The target is an aldo/keto reductase from Pseudomonadota.

Target sequence: SNHTPSQLAMLHRRLPLVTNQIELSPLQMGALGDGTLDQCTDLGLRPMIWSPLGGGRLFTSDDEQARRVREVLQALATQHGVSVATVAYAWILRHPSRPLPIAGSSRVEAMREAVAALDLRLAAEDWYRVWQASMGHEVA

Starting nanobody, numbered sequentially along its chain: QVQLQESGGGLVQPGGSLRLSCAASGSVSGIKAMGWYRQPPGKQREWVATIFKGGWILYADSVKGRFAISRDNAKNTVYLQMNDLKPEDTAVYYCNAEFPGSSSWGQGTQVTVSS

Backbone model:
């Protein structure tokens, strides 16, 4: 995409505003259903994904959503020989809007994990398992 | 409190086609995704396909290219067109609706693929 924030502001006059900076993670999935990823595709923009790891909640939170999601991500991480973070990035990368997760820059390992995700294509079934865990019910 | 009603199952020869329907009624406004699962004889229920509220569709690898999920929002109905059916597609097919924190399921419809 070649659109900039100022180009998005100019488009605001004619269309509902879309930003290419979108929150999406296995713990915050509103963007999957609100049309913003599709708008980025229609405008030729790649979504830039902030908080792809839920601001650290994937690793540290004790809430039920985080625990369910971490359990599935850990199983997939073990299966593929990668970190939980790598699986989370790969989960985001699987979406057809071609999103670009913004990896935390405070750790060299975070960059390595994001790069490793470029070589990991999750099976559709596994992508769906993560989604279901996030929605808050047990998979049968 | 959503009720899901499946229809369209039956007996079909290998290579044949069937179209399943799932009509949702009741409190449908909170549905985030609808889809299909199946339970083959003697096996656990497995995911088949999902259409998300935003229109994005995802298929299990075993059915991709042969099955097509679609939705009629005016009727709150989801369809599964099943083409090139194989004996391993024999299963009870369940419609599913996903909400934050819960799922709703239909009663199931039998699909049998046999010579």
């Amino acid at each position: 995409s070649n659109h900039t924030p100022s180009q998005l502001a100019m488009l605001h006059r004619r269309l509902p505003l879309v930003t290419n900076q979108i929150e999406l993670s296995p713990l915050q999935m509103g963007a999957l259903g609100d049309g913003t990823l599709d708008q980025c595709t229609d405008l030729g923009l790649r979504p830039m994904i902030w908080s792809p790891l839920g601001g650290g909640r994937l690793f540290t939170s004790d809430d039920e959503q985080a625990r369910r999601v971490r359990e599935v991500l850990q199983a997939l991480a073990t299966q593929h020989g990668v970190s939980v973070a790598t699986v989370a990035y790969a989960w985001i990368l699987r979406h057809p809007s071609r999103p670009l997760p913004i990896a935390g820059s405070s750790r060299v390992e975070a960059m390595r994990e994001a790069v490793a995700a470029l070589d990991l294509r999750l099976a559709a079934e596994d992508w769906y398992r993560v989604w279901q865990a996030s929605m808050g019910h047990e998979v049968a | 409190q959503v009720q899901l009603q499946e229809s369209g199952g039956g007996l079909v020869q290998p290579g044949g086609s069937l179209r399943l329907s799932c009509a949702a009624s009741g409190s449908v406004s909170g549905i985030k995704a609808m889809g299909w699962y199946r339970q083959p004889p003697g096996k656990q229920r497995e995911w088949v396909a999902t259409i998300f509220k935003g229109g994005w569709i995802l298929y299990a690898d075993s059915v991709k290219g042969r099955f097509a999920i679609s939705r009629d929002n005016a009727k709150n109905t989801v369809y599964l067109q099943m083409n090139d059916l194989k004996p391993e597609d024999t299963a009870v097919y369940y419609c599913n609706a996903e909400f934050p924190g819960s799922s709703s399921w239909g009663q199931g419809t039998q699909v049998t693929v046999s010579s």

Nothing here was measured; all structures and effects on binding are computed predictions.

## Asparagine 96

Problem: What does the replacement N96→S, in the binder's CDR3, do to the starting design?

Solution: Predicted binding is about the same, so the start remains the running best. N96 only grazes target Y128, and serine makes no steady contact. Binder E98 also loses its hydrogen bond to Y128, at no evident cost.

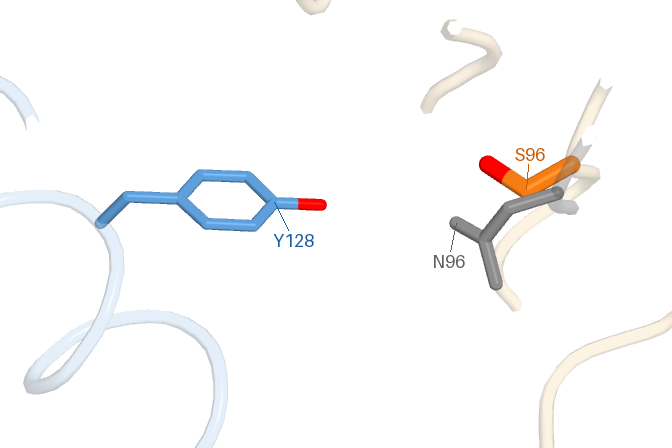
N96→S beside target Y128, with the old side chain gray, the new one orange and the target blue. The close-ups each come from a single predicted structure, whose polar contacts are dashed; the text follows the consensus of the predictions, so the two can differ.

## Two new charges

Problem: How does the binder fare with F52→R in CDR2 and N96→D in CDR3?

Solution: It scores far below the running best and cannot be placed reliably. F52 normally rests against target W127, Y128 and W131, while N96 skims Y128. Burying charge among these rings is probably costly, though either replacement could be responsible.

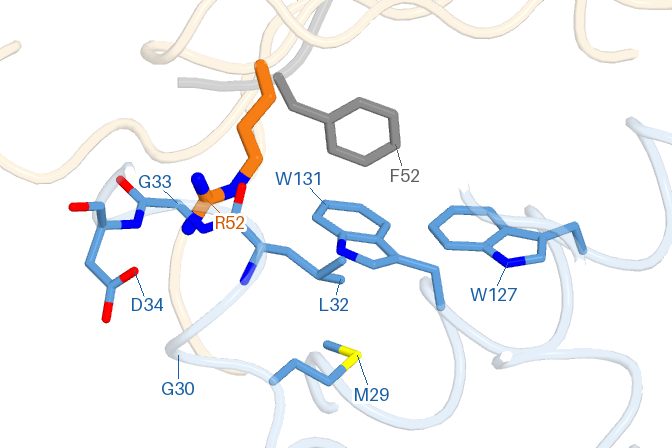
F52→R laid onto the earlier design's pose, near target L32, D34, W127 and W131.

## Positions 59 and 100

Problem: What follows from pairing Y59→L in CDR2 with P100→I in CDR3?

Solution: The predicted effect is neutral, and neither is kept. Both residues at 59 merely brush target A124. Isoleucine loosens proline's contact with target M135, suggesting that this packing is dispensable.

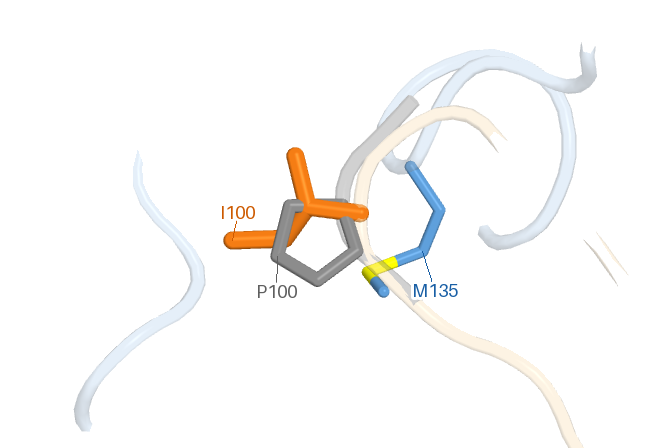
P100→I next to target M135.

## Isoleucine at 52

Problem: What if F52→I alone trades the CDR2 ring for a branched side chain?

Solution: The mutant scores about level with the running best and is not adopted. Its pose is different, however. Where F52 meets target W127, Y128 and W131, I52 lies against A114, V115 and L118, so the tie does not show that isoleucine suits the original site.

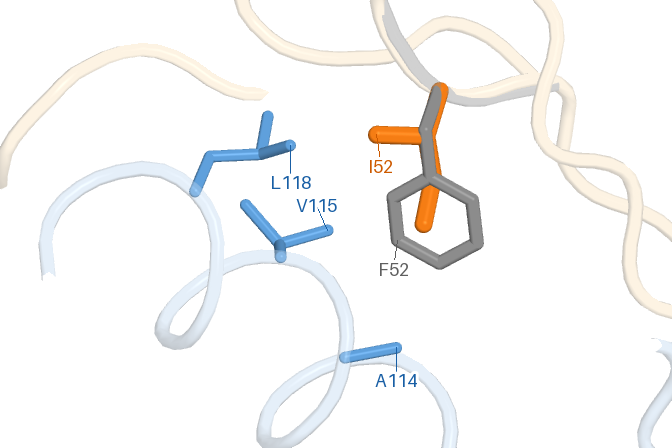
F52→I with target A114, V115 and L118, the old binder laid onto the new pose.

## Positions 58 and 59

Problem: What comes of L58→F with Y59→D in CDR2?

Solution: Predicted binding hardly moves, and the running best stands. Phenylalanine keeps leucine's contacts with target A124 and W127 and also reaches R94, while position 59 still only skims A124. Binder D61 gains a hydrogen bond to the A124 backbone, but P100 loses its packing against target M135.

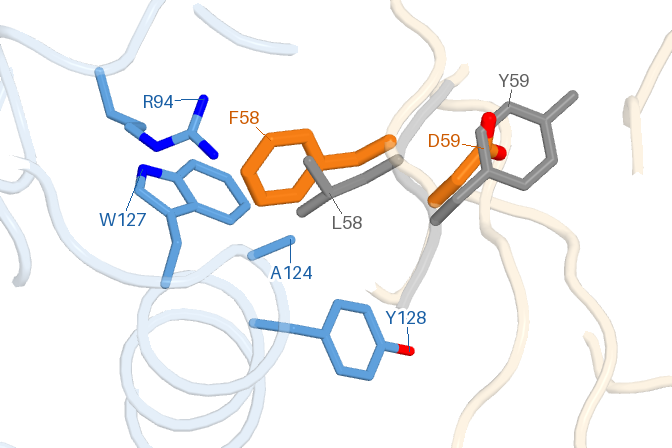
L58→F and Y59→D near target R94, A124, W127 and Y128.

## Positions 52 and 54

Problem: How does the binder respond to F52→L with G54→T in CDR2?

Solution: The modelled interface deteriorates sharply, leaving no dependable pose. Leucine removes the ring that meets the target's aromatic patch, and threonine adds a branch where glycine lies near target L32, G33 and D38. Their effects cannot be separated.

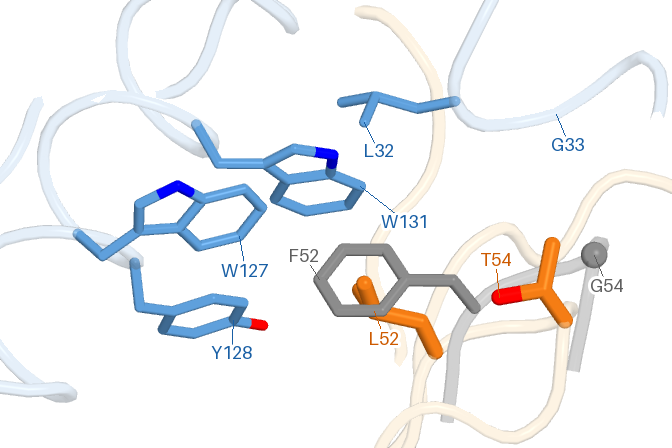
F52→L and G54→T among target L32, G33, W127, Y128 and W131.

## Serine 102

Problem: Does S102→N in CDR3 make a difference?

Solution: The mutant is a comparable predicted binder and is set aside. Serine lightly touches target G136 and H137, whereas N102 forms a backbone hydrogen bond to H137. That bond may do little more than replace one with water.

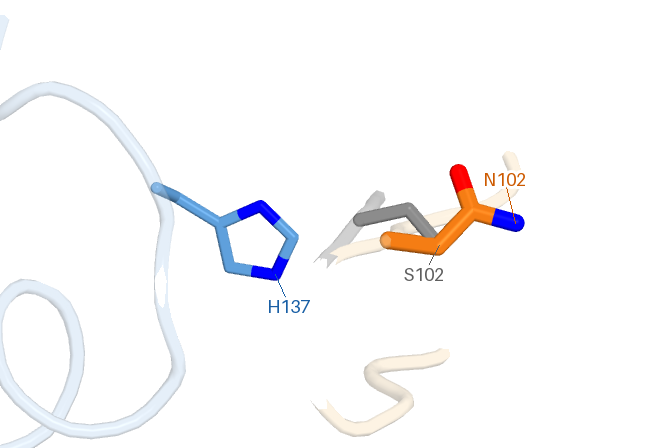
S102→N beside target H137.

## Glycine 101

Problem: What happens when G101→L adds a side chain in CDR3?

Solution: The predicted effect is negligible, so glycine stays. The main-chain hydrogen bond with target M135 survives, and leucine adds contact with target G136. There seems to be room here, but little reward for filling it.

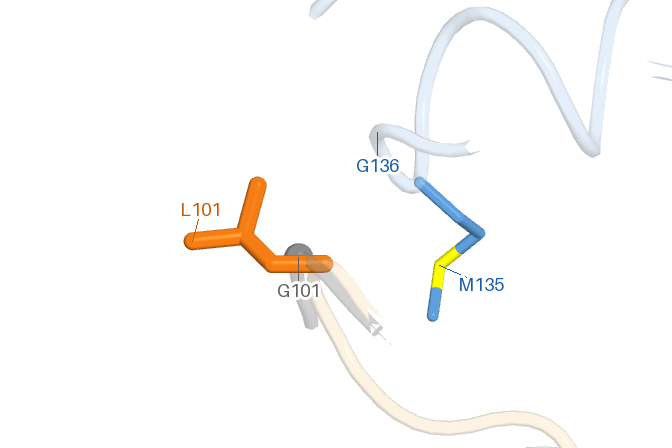
G101→L with target M135 and G136.

## Glycine 54

Problem: And when G54→M adds a side chain in CDR2?

Solution: The modelled interface improves, and this mutant becomes the running best. Glycine scarcely reaches target L32, G33 and D38, while methionine settles against G33. Its flexible, nonpolar chain plausibly covers surface that glycine leaves open.

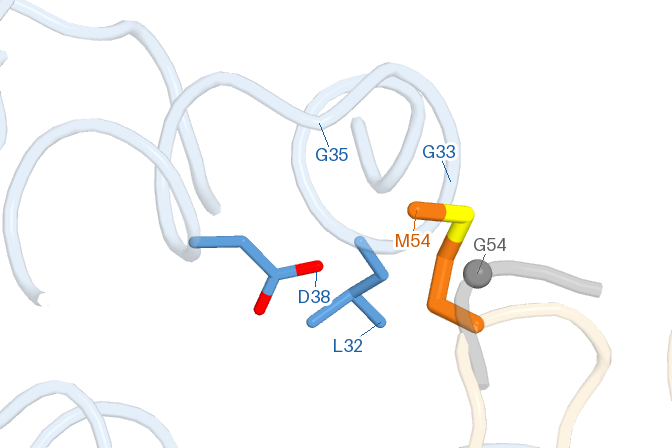
G54→M near target L32, G33, G35 and D38.

## Positions 56 and 101

Problem: With M54 in place, what do W56→F in CDR2 and G101→R in CDR3 bring?

Solution: The result is a far poorer predicted binder, with no trustworthy pose. W56 spans target H95, P96 and W127, and G101 bonds to the backbone of target M135. A smaller ring may cover too little, or arginine's bulk and charge may disturb the loop.

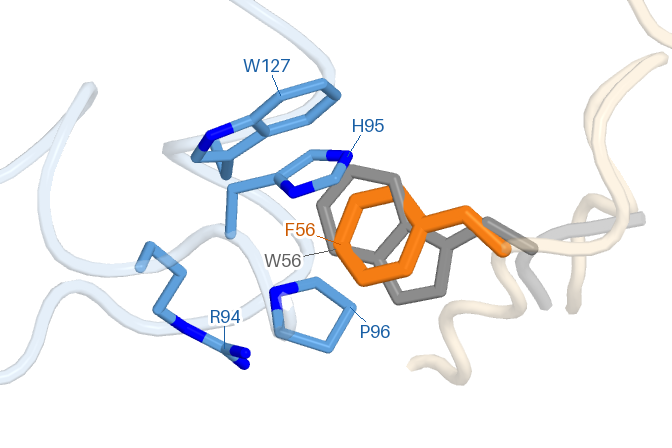
W56→F among target R94, H95, P96 and W127.

## Methionine 54

Problem: How does M54→S, a small polar replacement in CDR2, compare?

Solution: It scores above the running best and takes its place. Methionine's packing against target G33 is gone, and serine only grazes target L32 and D38. A hydroxyl may suit this partly polar edge, but the contacts do not explain the gain.

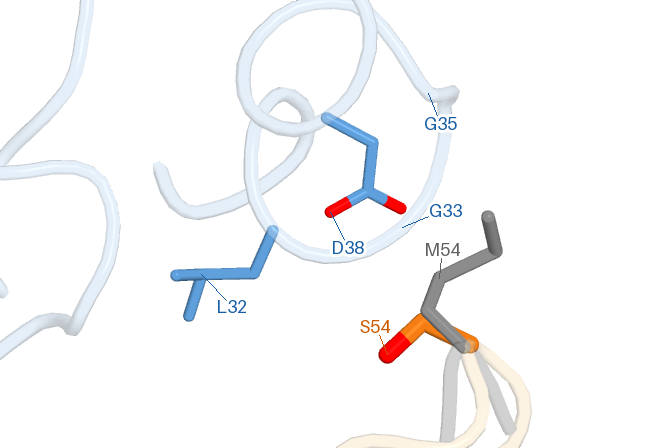
M54→S near target L32, G33, G35 and D38.

## Alanine 33

Problem: What does A33→N do in CDR1?

Solution: The predicted effect is strongly negative. Asparagine keeps alanine's contact with target W131 and even adds a hydrogen bond to Y128. However, binder E98 loses its packing on W131, and P100 its packing on target M135. The larger residue probably crowds CDR3, costing more than the new bond returns.

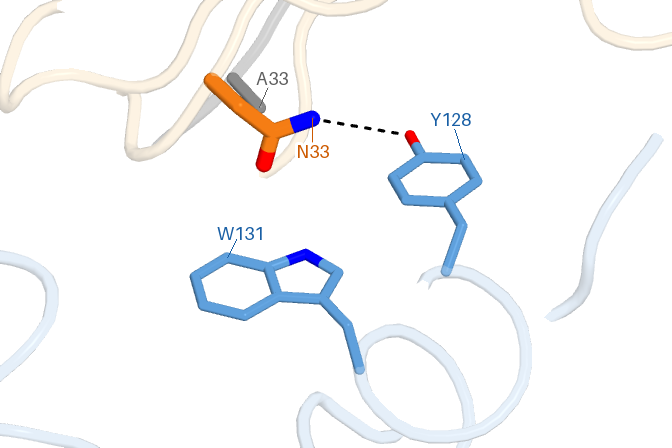
A33→N against target Y128 and W131.

## Positions 58 and 102

Problem: Where does L58→F in CDR2 lead when joined by S102→G in CDR3?

Solution: This mutant falls far below the running best, and its placement is uncertain. L58 lies against target W127, and S102 brushes G136 and H137. Since F58 was tolerated earlier, a loop loosened by glycine is one suspect, but positions 54 and 59 also differ from that mutant, so the cause stays open.

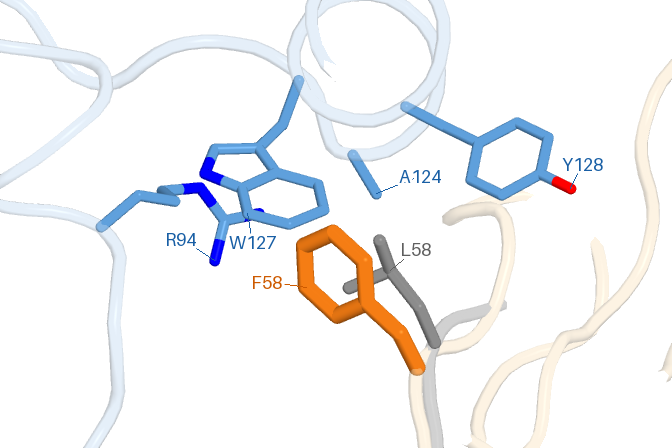
L58→F near target R94, A124, W127 and Y128.

## Positions 33 and 99

Problem: What about A33→M in CDR1 together with F99→Y in CDR3?

Solution: Predicted binding is much poorer, and no reliable pose emerges. A33 sits against target W131, whereas F99 hardly meets M135 and H137. Crowding at 33 would fit the asparagine result, although this pair does not isolate it.

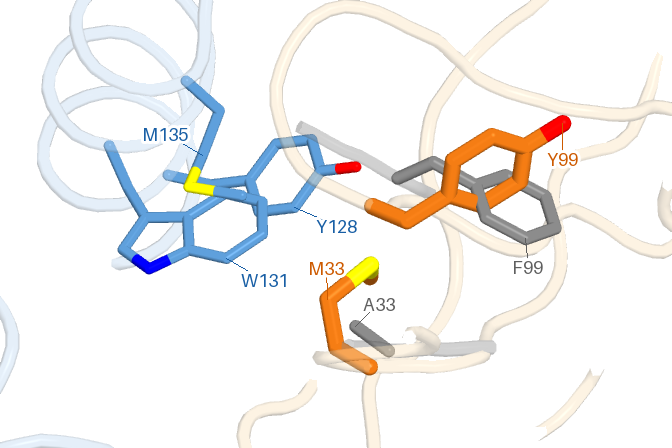
A33→M and F99→Y with target Y128, W131 and M135.

## Moving a glutamate

Problem: E98→S and S103→E shift a negative charge along CDR3. What is the effect?

Solution: The predicted effect is positive, and both replacements join the running best. S98 retains contact with target W131 but gives up glutamate's hydrogen bonds to Y128, Q132 and H137. E103 rests against H137 in place of serine's hydrogen bond.

Elsewhere, binder S102 gains a backbone hydrogen bond to H137, D61 gains packing against target E125, and F52 loses its packing on Y128. Moving a carboxylate away from the aromatic patch may spare the cost of stripping its water, though neither replacement can be credited alone.

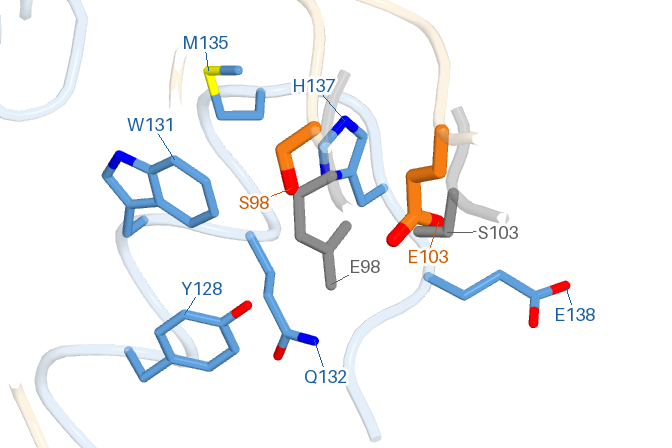
E98→S and S103→E near target Y128, W131, Q132 and H137.

## Serine 54

Problem: With CDR3 altered, how does S54→M fare in CDR2?

Solution: The modelled interface deteriorates greatly. In the running best, S54 now hydrogen-bonds to the backbone of target L32. Methionine lies against target G33 and D38 but cannot donate that bond, which likely explains the loss. A residue that beats glycine can still trail serine.

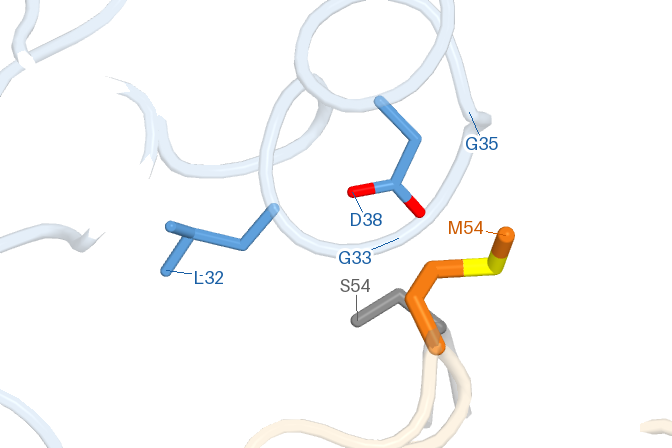
S54→M beside target L32, G33, G35 and D38.

## Phenylalanine 99

Problem: What does F99→Y in CDR3 do by itself?

Solution: Predicted binding is essentially unchanged, and F99 stays. Both residues bond to target H137 through their backbone, which needs no added hydroxyl. This points further toward A33→M as the trouble in the earlier pair, although CDR3 has since changed.

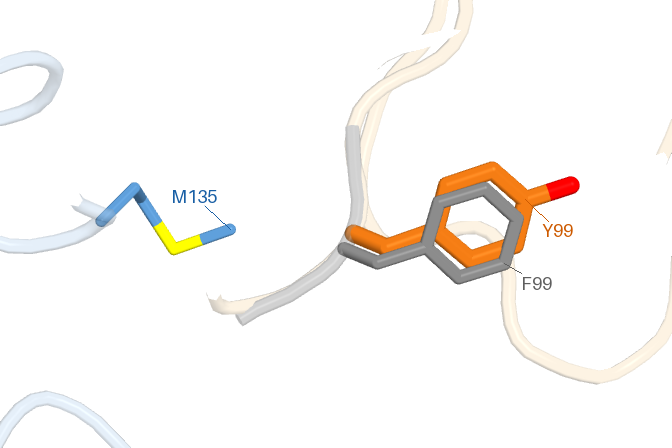
F99→Y next to target M135.

## Serine 98

Problem: What if S98→H places a ring in CDR3?

Solution: The mutant scores far below the running best and has no convincing pose. Serine fits against target W131, and a rigid imidazole may be too wide for a space that accepts serine or flexible glutamate.

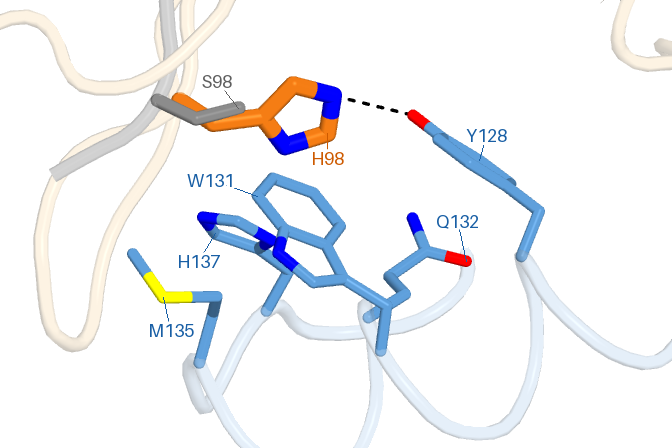
S98→H among target Y128, W131, Q132, M135 and H137.

## What the target wants

The overall best carries G54→S, E98→S and S103→E. It is a far better predicted binder than the start, and its interface is modelled with confidence.

Final sequence: QVQLQESGGGLVQPGGSLRLSCAASGSVSGIKAMGWYRQPPGKQREWVATIFKSGWILYADSVKGRFAISRDNAKNTVYLQMNDLKPEDTAVYYCNASFPGSESWGQGTQVTVSS

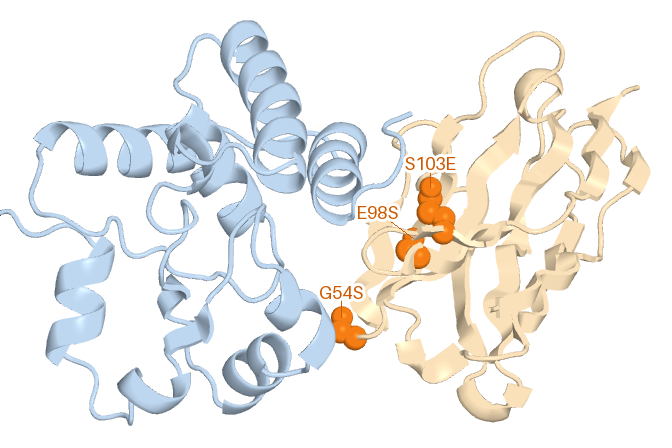
The final complex, with the target pale blue, the binder pale orange and the side chains changed from the start as orange spheres.

The predictions favor aromatic and nonpolar cover for the target helix bearing W127, Y128 and W131. Binder W47, F52, W56 and L58 supply it, while Y37 and T50 hydrogen-bond to Y128, and A60 and D61 meet target E125. The framework positions and T50 were never varied, so their roles rest on contacts alone. Every mutant lacking F52 either loses a reliable pose or shifts to another.

Around this core, the predictions favor small binder residues: alanine at 33 and serine at 98 against target W131, the latter tested together with E103, and serine at 54 for its bond to the target L32 backbone. Binder positions 99, 101 and 102 hold target M135 and H137 through backbone hydrogen bonds, and single replacements there change little.

The predictions argue against enlarging 33, placing histidine at 98 or giving up the hydroxyl at 54. Less certainly, since these came in pairs, they also discourage shrinking W56 and adding charge beside the target's aromatic rings.